# Side-chain changes in a minibinder against a PemK/MazF family toxin

A tryptophan in a surface loop is the landmark of this site, which also takes in neighbouring strands and a helix rich in nonpolar residues. The target is a type II toxin-antitoxin system PemK/MazF family toxin from Haloarculaceae, and the binder is a 68-residue minibinder with three helices. All structures, and all verdicts on whether a change helps or harms binding, come from computation rather than measurement.

Target sequence: MFALQQRDVVNLSYDPYRASGTRSAVVIDGMKTPNHPNIGRIYSLVTITKDSSGQYAQHDWTVPLPKDRTQEGKPSLKNDSVITPWGTFNVAPADIDGQYTRLSDNGMKRILLAFKRMLLDDVNTE

Starting binder: DDDDEIIFILIYIYNALRSGNRRFSEYYFDYFVDFFAEERGPEDREIIEELMEIVERLAKRFPRFFPP

Predicted starting complex, target first:
Amino acid sequence: MFALQQRDVVNLSYDPYRASGTRSAVVIDGMKTPNHPNIGRIYSLVTITKDSSGQYAQHDWTVPLPKDRTQEGKPSLKNDSVITPWGTFNVAPADIDGQYTRLSDNGMKRILLAFKRMLLDDVNTE
Amino acid sequence: DDDDEIIFILIYIYNALRSGNRRFSEYYFDYFVDFFAEERGPEDREIIEELMEIVERLAKRFPRFFPP
Repeated sequence: MFALQQRDVVNLSYDPYRASGTRSAVVIDGMKTPNHPNIGRIYSLVTITKDSSGQYAQHDWTVPLPKDRTQEGKPSLKNDSVITPWGTFNVAPADIDGQYTRLSDNGMKRILLAFKRMLLDDVNTE
Repeated sequence: DDDDEIIFILIYIYNALRSGNRRFSEYYFDYFVDFFAEERGPEDREIIEELMEIVERLAKRFPRFFPP
């Protein structure tokens, strides 16, 4: 029952956007679902991607995530990466393979700001 | 609560809409809407309907921005 917490960096047993492989992601939030036999808890995650082509770095919502943007005393990420807020998804706990680090507070605040811009500023400008 | 709670609820709804055609039924989508309405009080139904329309437009807009 020690649930994952916001800022935790996890590995998924699958990649929601590819036919095979695994995916690293950041926990945004977790919620307990109602009494449903097939669902007990849902986590909202956002993907971490290497962005080797540089295509995502040019979008205004993309958040740079240098590999050292982790909590003091925790491992760095494998690569300098980016966060793409539109690349968020819900998972069940069974899909999470493990937690291997945790973002710094500043790293998480930048991600949350990007979500606010994506979801709220687009609403206001239309 | 605060602005962060609203953002988290919107993220869950956005994710449900994007995955609901494959993984979540309309039942779970209605649950998220009802949960949001209960937290914001009796006037929130109209606000939630507006937010859902906006989130639906965003979900359709963003398929081309999926991470690799």

Every change is made in the binder. Each variant is built on, and compared with, the parent sequence, meaning the best design up to that point.

## 1. Positions 8 and 23

Changing F to H at position 8 and R to H at position 23 gives a variant that ranks worse. In the parent sequence, F8 of helix 1 rests against target I28, D29 and L112, while R23 of helix 2 has no lasting contact. The variant cannot be placed reliably on the target. Polar histidine may suit this largely nonpolar patch poorly.

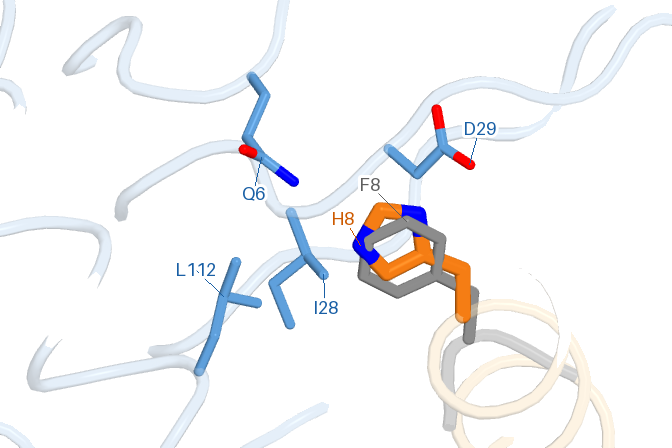
F to H at position 8, with the old side chain in gray, the new one in orange and target Q6, I28, D29 and L112 in blue. The close-ups each come from a single predicted structure, whose polar contacts are dashed; the text goes by what most predictions agree on, which may be fewer bonds.

## 2. Positions 14 and 68

Y to R at position 14, with P to N at position 68, is predicted to diminish binding. Binder Y14 lies against target T88 and hydrogen-bonds to the W86 backbone; the backbone of the binder's terminal P68 bonds to target R18. No dependable binding geometry emerges, possibly because flexible, charged arginine replaces a flat ring poorly.

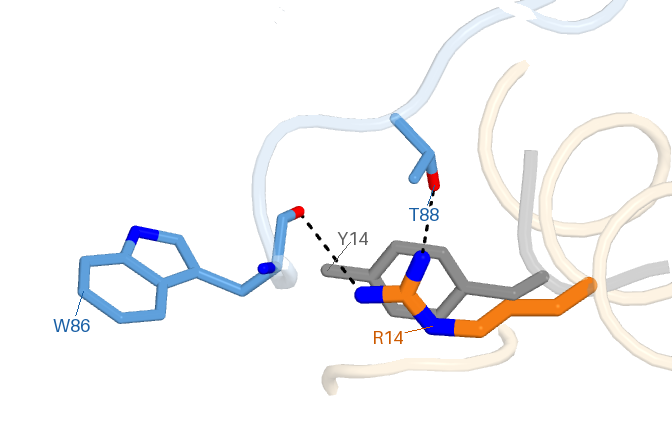
Y to R at position 14, beside target W86 and T88.

## 3. Positions 10 and 28

L to F at position 10 and Y to F at position 28 are predicted to be tolerated, leaving the ranking about level. The larger F10 touches target M118 as well as L119, while binder residue 28 leaves target H36 and I39 for M31. The binder shifts, and its helix 3 gains salt bridges to target D121 and D122 but loses contact with L119. Gains and losses appear to cancel, and the parent sequence stays.

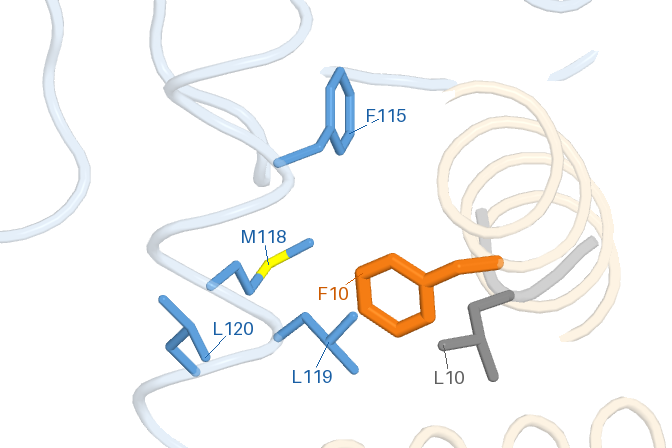
L to F at position 10, with target F115, M118, L119 and L120.

## 4. Positions 15 and 32

With N to F at position 15 and F to L at position 32, the variant is expected to be a weaker binder. Binder N15 hydrogen-bonds to target S44, T88 and N90, and binder F32 contacts target M31. The variant's position is uncertain. A phenyl ring cannot make the amide's hydrogen bonds, making position 15 a plausible cause.

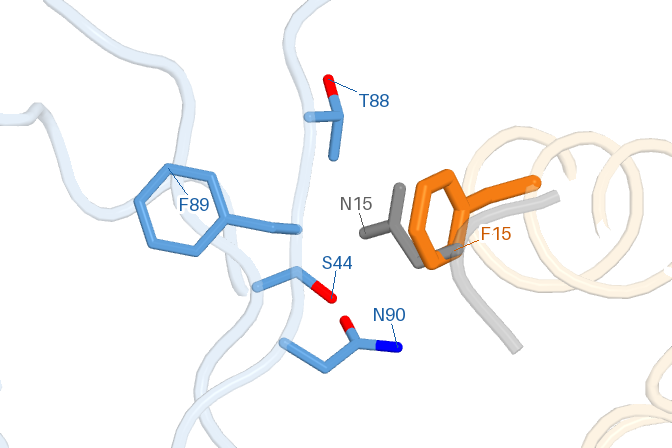
N to F at position 15, among target S44, T88, F89 and N90.

## 5. Positions 10, 15 and 57

Together, L to D at position 10, N to Q at position 15 and R to E at position 57 are predicted to be damaging. No reliable complex is obtained. Aspartate puts a charge where leucine met target L119, and glutamine may be too long for the hydrogen bonds of binder N15. The original R57, in helix 3, has no persistent target partner.

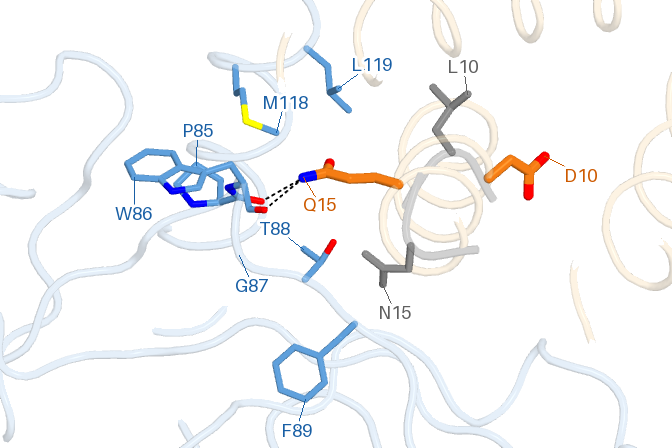
N to Q at position 15 and L to D at position 10, near target W86, T88, F89, M118 and L119.

## 6. Positions 8 and 10

A variant combining F to Q at position 8 with L to F at position 10 ranks worse. It has no well-defined placement. Because binder F10 was accommodated in variant 3, suspicion falls on Q8, which, like histidine, brings a polar group toward target I28 and L112.

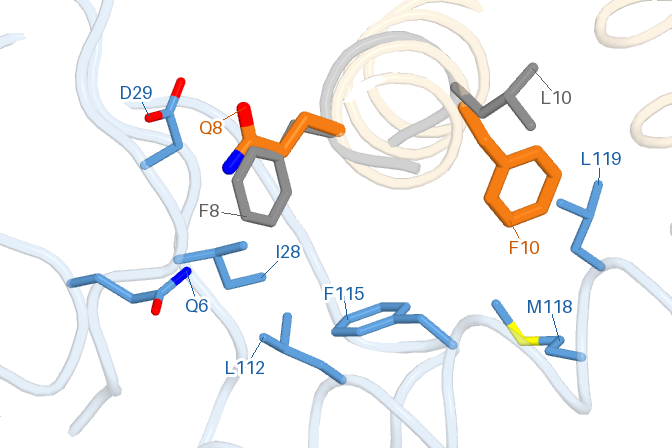
F to Q at position 8 and L to F at position 10, with target I28, D29, L112, M118 and L119.

## 7. Positions 4, 12 and 18

D to W at position 4, Y to M at position 12 and R to W at position 18 are jointly predicted to diminish binding. The changes remove the binder's D4 salt bridge to target K116, its Y12 hydrogen bonds to D29 and M31, and its R18 bonds to the W86 and T88 backbone. The resulting model is too uncertain to show which loss matters.

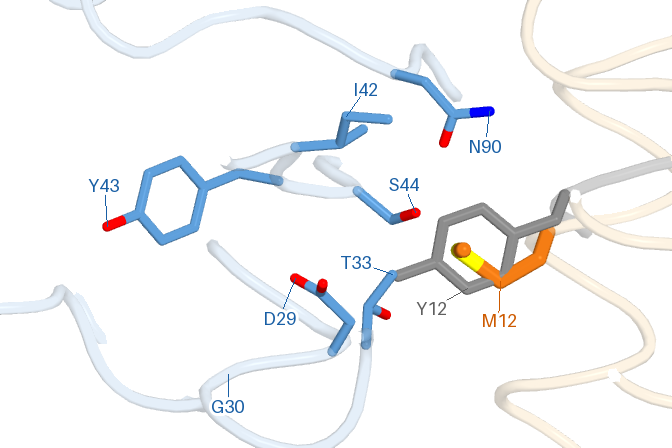
Y to M at position 12, with target D29, G30, I42, S44 and N90.

## 8. Positions 8 and 54

F to L at position 8 and I to R at position 54 are predicted to boost binding greatly. Binder I54 in helix 3 had no stable contact, whereas R54 hydrogen-bonds to the backbone of target L119, L120 and D121 and forms a salt bridge with D122. Arginine plausibly suits this helix end, where carbonyls and acidic residues attract positive charge. Binder L8 stays nonpolar but retains only target D29. The contacts point to R54, although neither change is tested alone. Both enter the parent sequence.

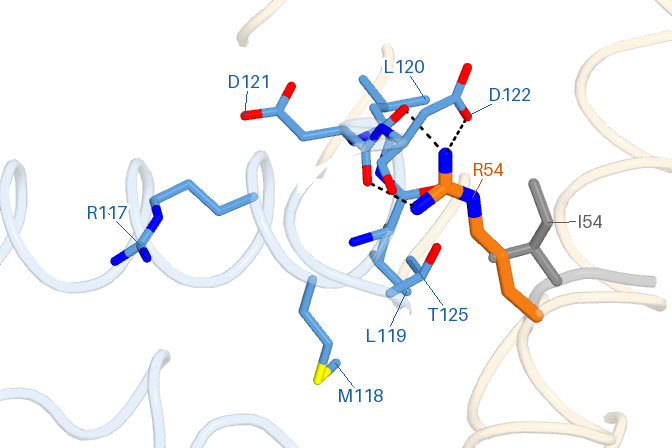
I to R at position 54, with the old binder superposed on the new pose and target L119, L120, D121, D122 and T125 shown.

## 9. Positions 7, 12 and 61

The variant with I to L at position 7, Y to F at position 12 and R to K at position 61 ranks worse. Binder L7 trades target L120 for L112. Lacking a hydroxyl, F12 loses hydrogen bonds to target D29 and G30, though it reaches I42 and N90. K61 gives up a salt bridge to target D60 and only grazes N124 and E126. Any of these losses could contribute.

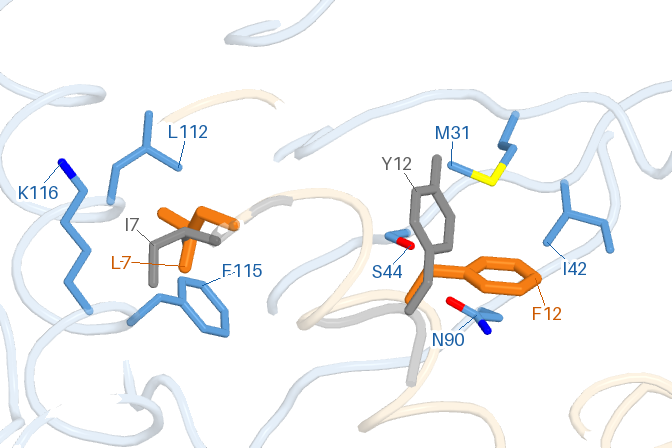
Y to F at position 12 and I to L at position 7, with target M31, I42, N90, L112, F115 and K116.

## 10. Positions 7, 27 and 54

I to L at position 7, Y to P at position 27 and R to L at position 54 are predicted to be severely damaging. The variant finds no trustworthy placement. Leucine cannot reproduce the polar bonds of binder R54 to target L119 through D122. Proline removes the binder's Y27 contacts with target N35 and H36 and may also distort helix 2.

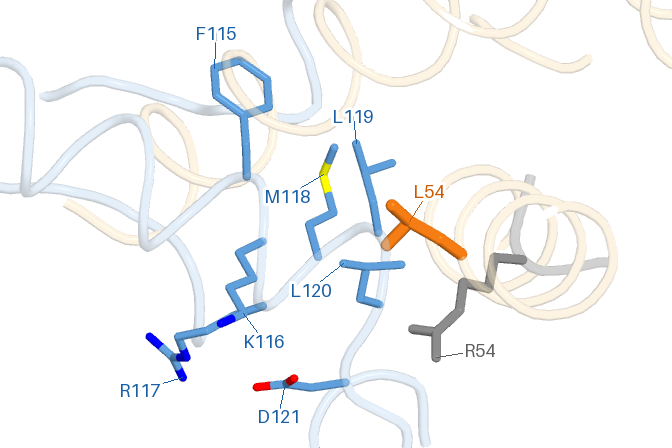
R to L at position 54, with the variant overlaid on the earlier pose beside target L119, L120 and D121.

## 11. Positions 12 and 62

Pairing Y to F at position 12 with F to H at position 62 yields what is expected to be a much weaker binder. F62, in the binder's terminal loop, lies against target H59, W61 and W86; H62 keeps only W61. The binder moves, and its F12 meets target I42 and N90 instead of D29. Histidine may be too small and polar to cover both tryptophans.

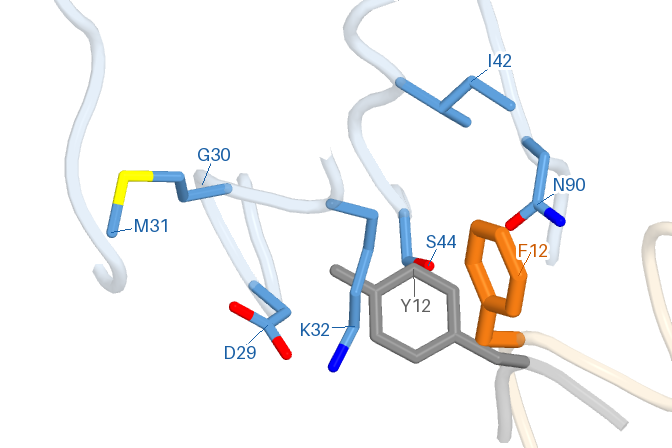
Y to F at position 12, with target D29, G30, M31, I42, S44 and N90.

## 12. Positions 12, 32 and 66

Y to F at position 12, F to L at position 32 and F to R at position 66 are together predicted to be advantageous. In a shifted complex, binder F12 nestles among target D29, G30, M31, I42, Y43, S44 and N90, with a backbone hydrogen bond to N90. L32 withdraws from target M31 and I42, and R66 brushes target P16 where F66 had no regular partner. Since F12 also appeared in two poorer variants, its value probably depends on context, perhaps on room left by the smaller L32. All three changes are carried forward.

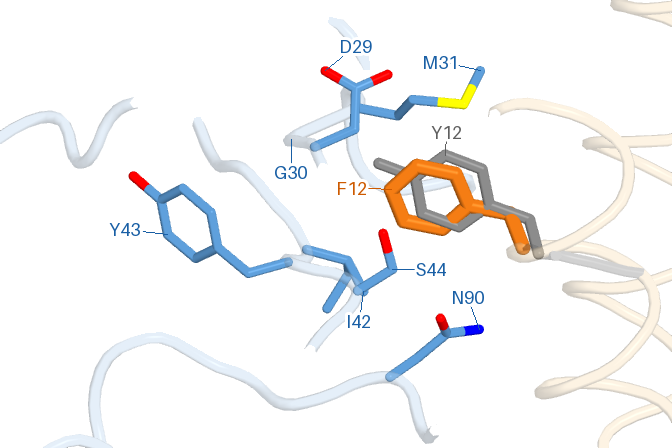
Y to F at position 12, surrounded by target D29, G30, M31, I42, Y43, S44 and N90.

## 13. Positions 23 and 61

After R to Y at position 23 and R to Y at position 61, the design ranks far worse. Both arginines only skim the target. Binder Y23 gains contacts with target I39 and A92 and hydrogen bonds to H36 and D95, while Y61 finds no lasting partner. Binder F12 loses target D29 and G30, but the contacts do not readily explain so large a drop.

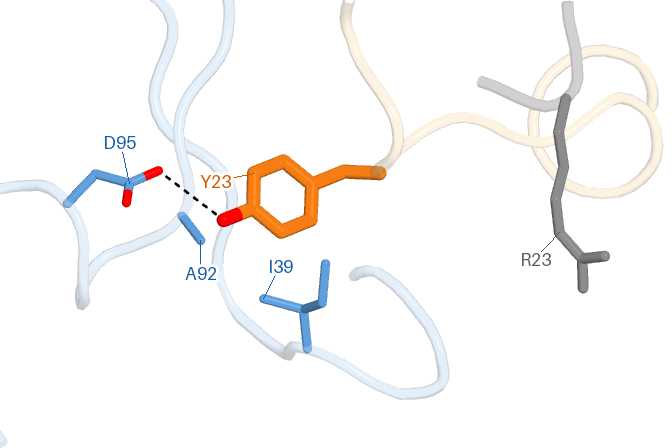
R to Y at position 23, with the old binder superposed on the new pose near target I39, A92 and D95.

## 14. Positions 31 and 66

Y to E at position 31 and R to F at position 66 are predicted to diminish binding sharply. Binder Y31 in helix 2 rests on target M31, a contact that glutamate loses, probably because charge suits methionine poorly. The restored F66 merely grazes target L119 instead of P16. The binder also shifts, drawing its F12 away from target D29 and G30.

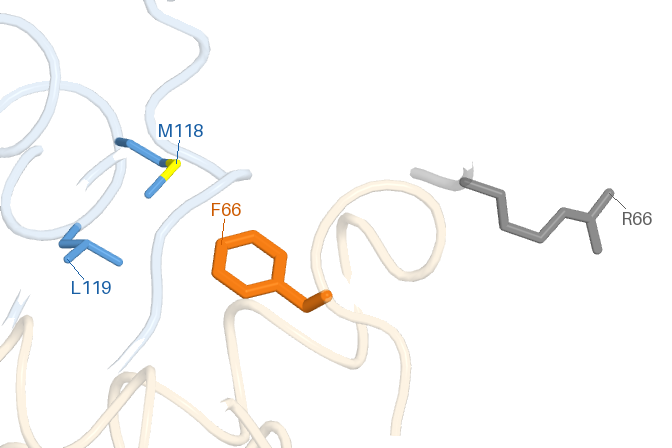
R to F at position 66, with the old binder superposed on the new pose beside target M118 and L119.

## 15. Positions 53 and 65

E to A at position 53 and F to Y at position 65 give a variant expected to be a stronger binder. Binder residue 53 has no consistent contact in either form. In the terminal loop, F65 touches only target Y17, whereas Y65 adds P16 and F89 and hydrogen-bonds to the N90 backbone. The hydroxyl may anchor the ring. An unfavorable approach of binder E5 to target D29 also disappears. Both changes join the parent sequence.

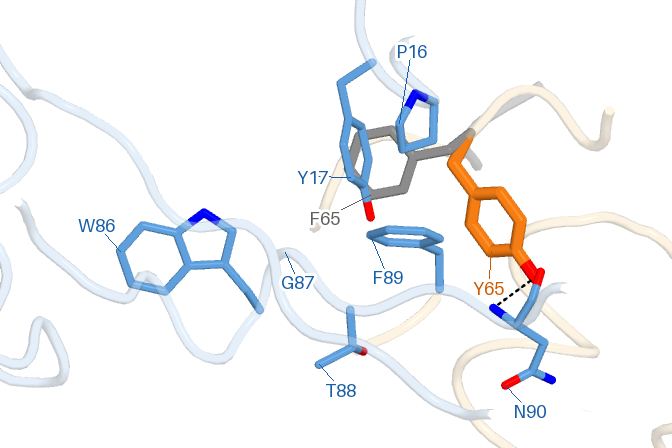
F to Y at position 65, with target P16, Y17, F89 and N90.

## 16. Positions 7 and 62

Combining I to L at position 7 with F to H at position 62 ranks far worse. Binder H62 fails to keep the contacts of F62 with target W61 and W86. As the binder shifts, its L7 exchanges target L119 for L112 and F115, and its D3 leaves L120 and T125. Both changes recur only in poorer variants, so neither can be blamed alone.

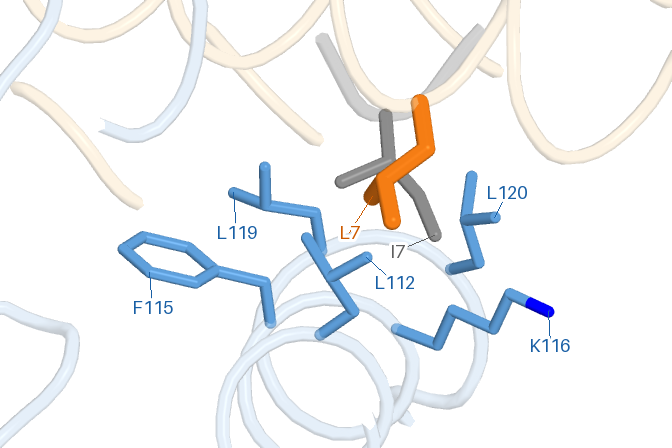
I to L at position 7, with target L112, F115, K116, L119 and L120.

## 17. Positions 16, 62 and 66

A to L at position 16, F to A at position 62 and R to W at position 66 are predicted to be highly damaging. Binder residue 16 skims target N90 either way, while A62 scarcely reaches target W61 and W86. W66 meets target Y17, W86 and G87 but lacks the hydrogen bonds of R66 to the P16 and R18 backbone. The binder shifts, and losing the ring at position 62 is again a plausible contributor.

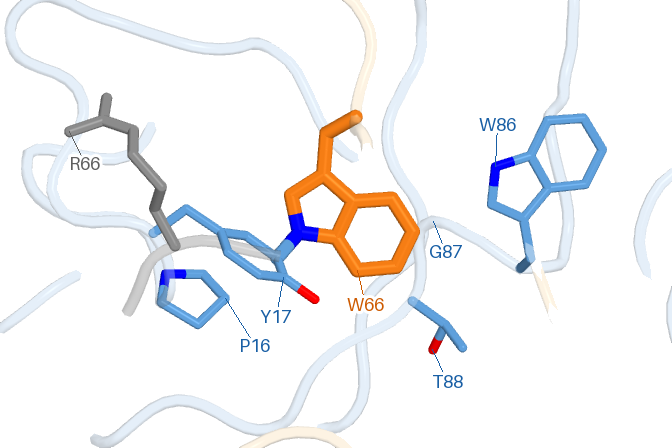
R to W at position 66, with the old binder superposed on the new pose near target P16, Y17, W86 and G87.

## The final design and what the target favors

Variant 15 is the best design overall. It ranks far better than the start, has a confidently predicted interface, and carries the changes from variants 8, 12 and 15.

Final binder: DDDDEIILILIFIYNALRSGNRRFSEYYFDYLVDFFAEERGPEDREIIEELMARVERLAKRFPRYRPP

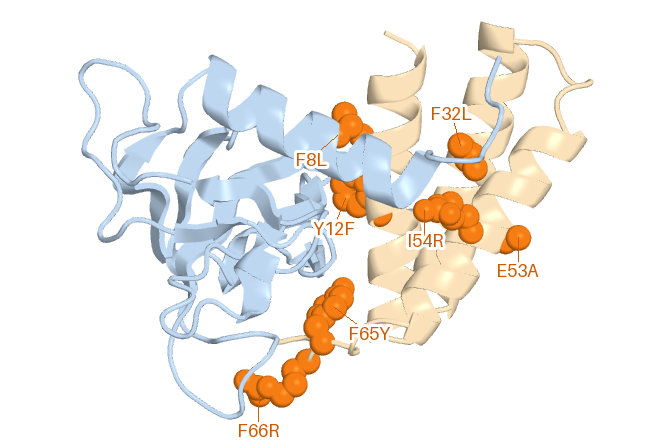
The final complex, with the target in pale blue, the binder in pale orange and side chains that differ from the start as orange spheres.

The predictions favor a mix of nonpolar packing and well-placed polar groups, though every preference is inferred from combined changes. In binder helix 1, nonpolar I7, L10 and I11 cover the target helix around L119, and D4 pairs with target K116. Binder L8 lies beside target D29, and F12, accompanied by L32, fits between target M31, I42 and N90. Binder Y14, N15 and R18 supply hydrogen bonds along target W86 to N90.

Elsewhere, the models favor a ring at binder position 31 against target M31, and arginine at position 54 for the backbone at the target's helix end. The binder's terminal loop appears best served by F62 against target W61 and W86, Y65 reaching the target N90 backbone, and R66 beside target P16.

The predictions argue against polar residues at binder position 8, charge at 10 or 31, proline in helix 2, and replacing I7, N15, R54 or F62 with the alternatives tried. Added contacts alone, as with tyrosine at position 23, do not ensure a better predicted binder.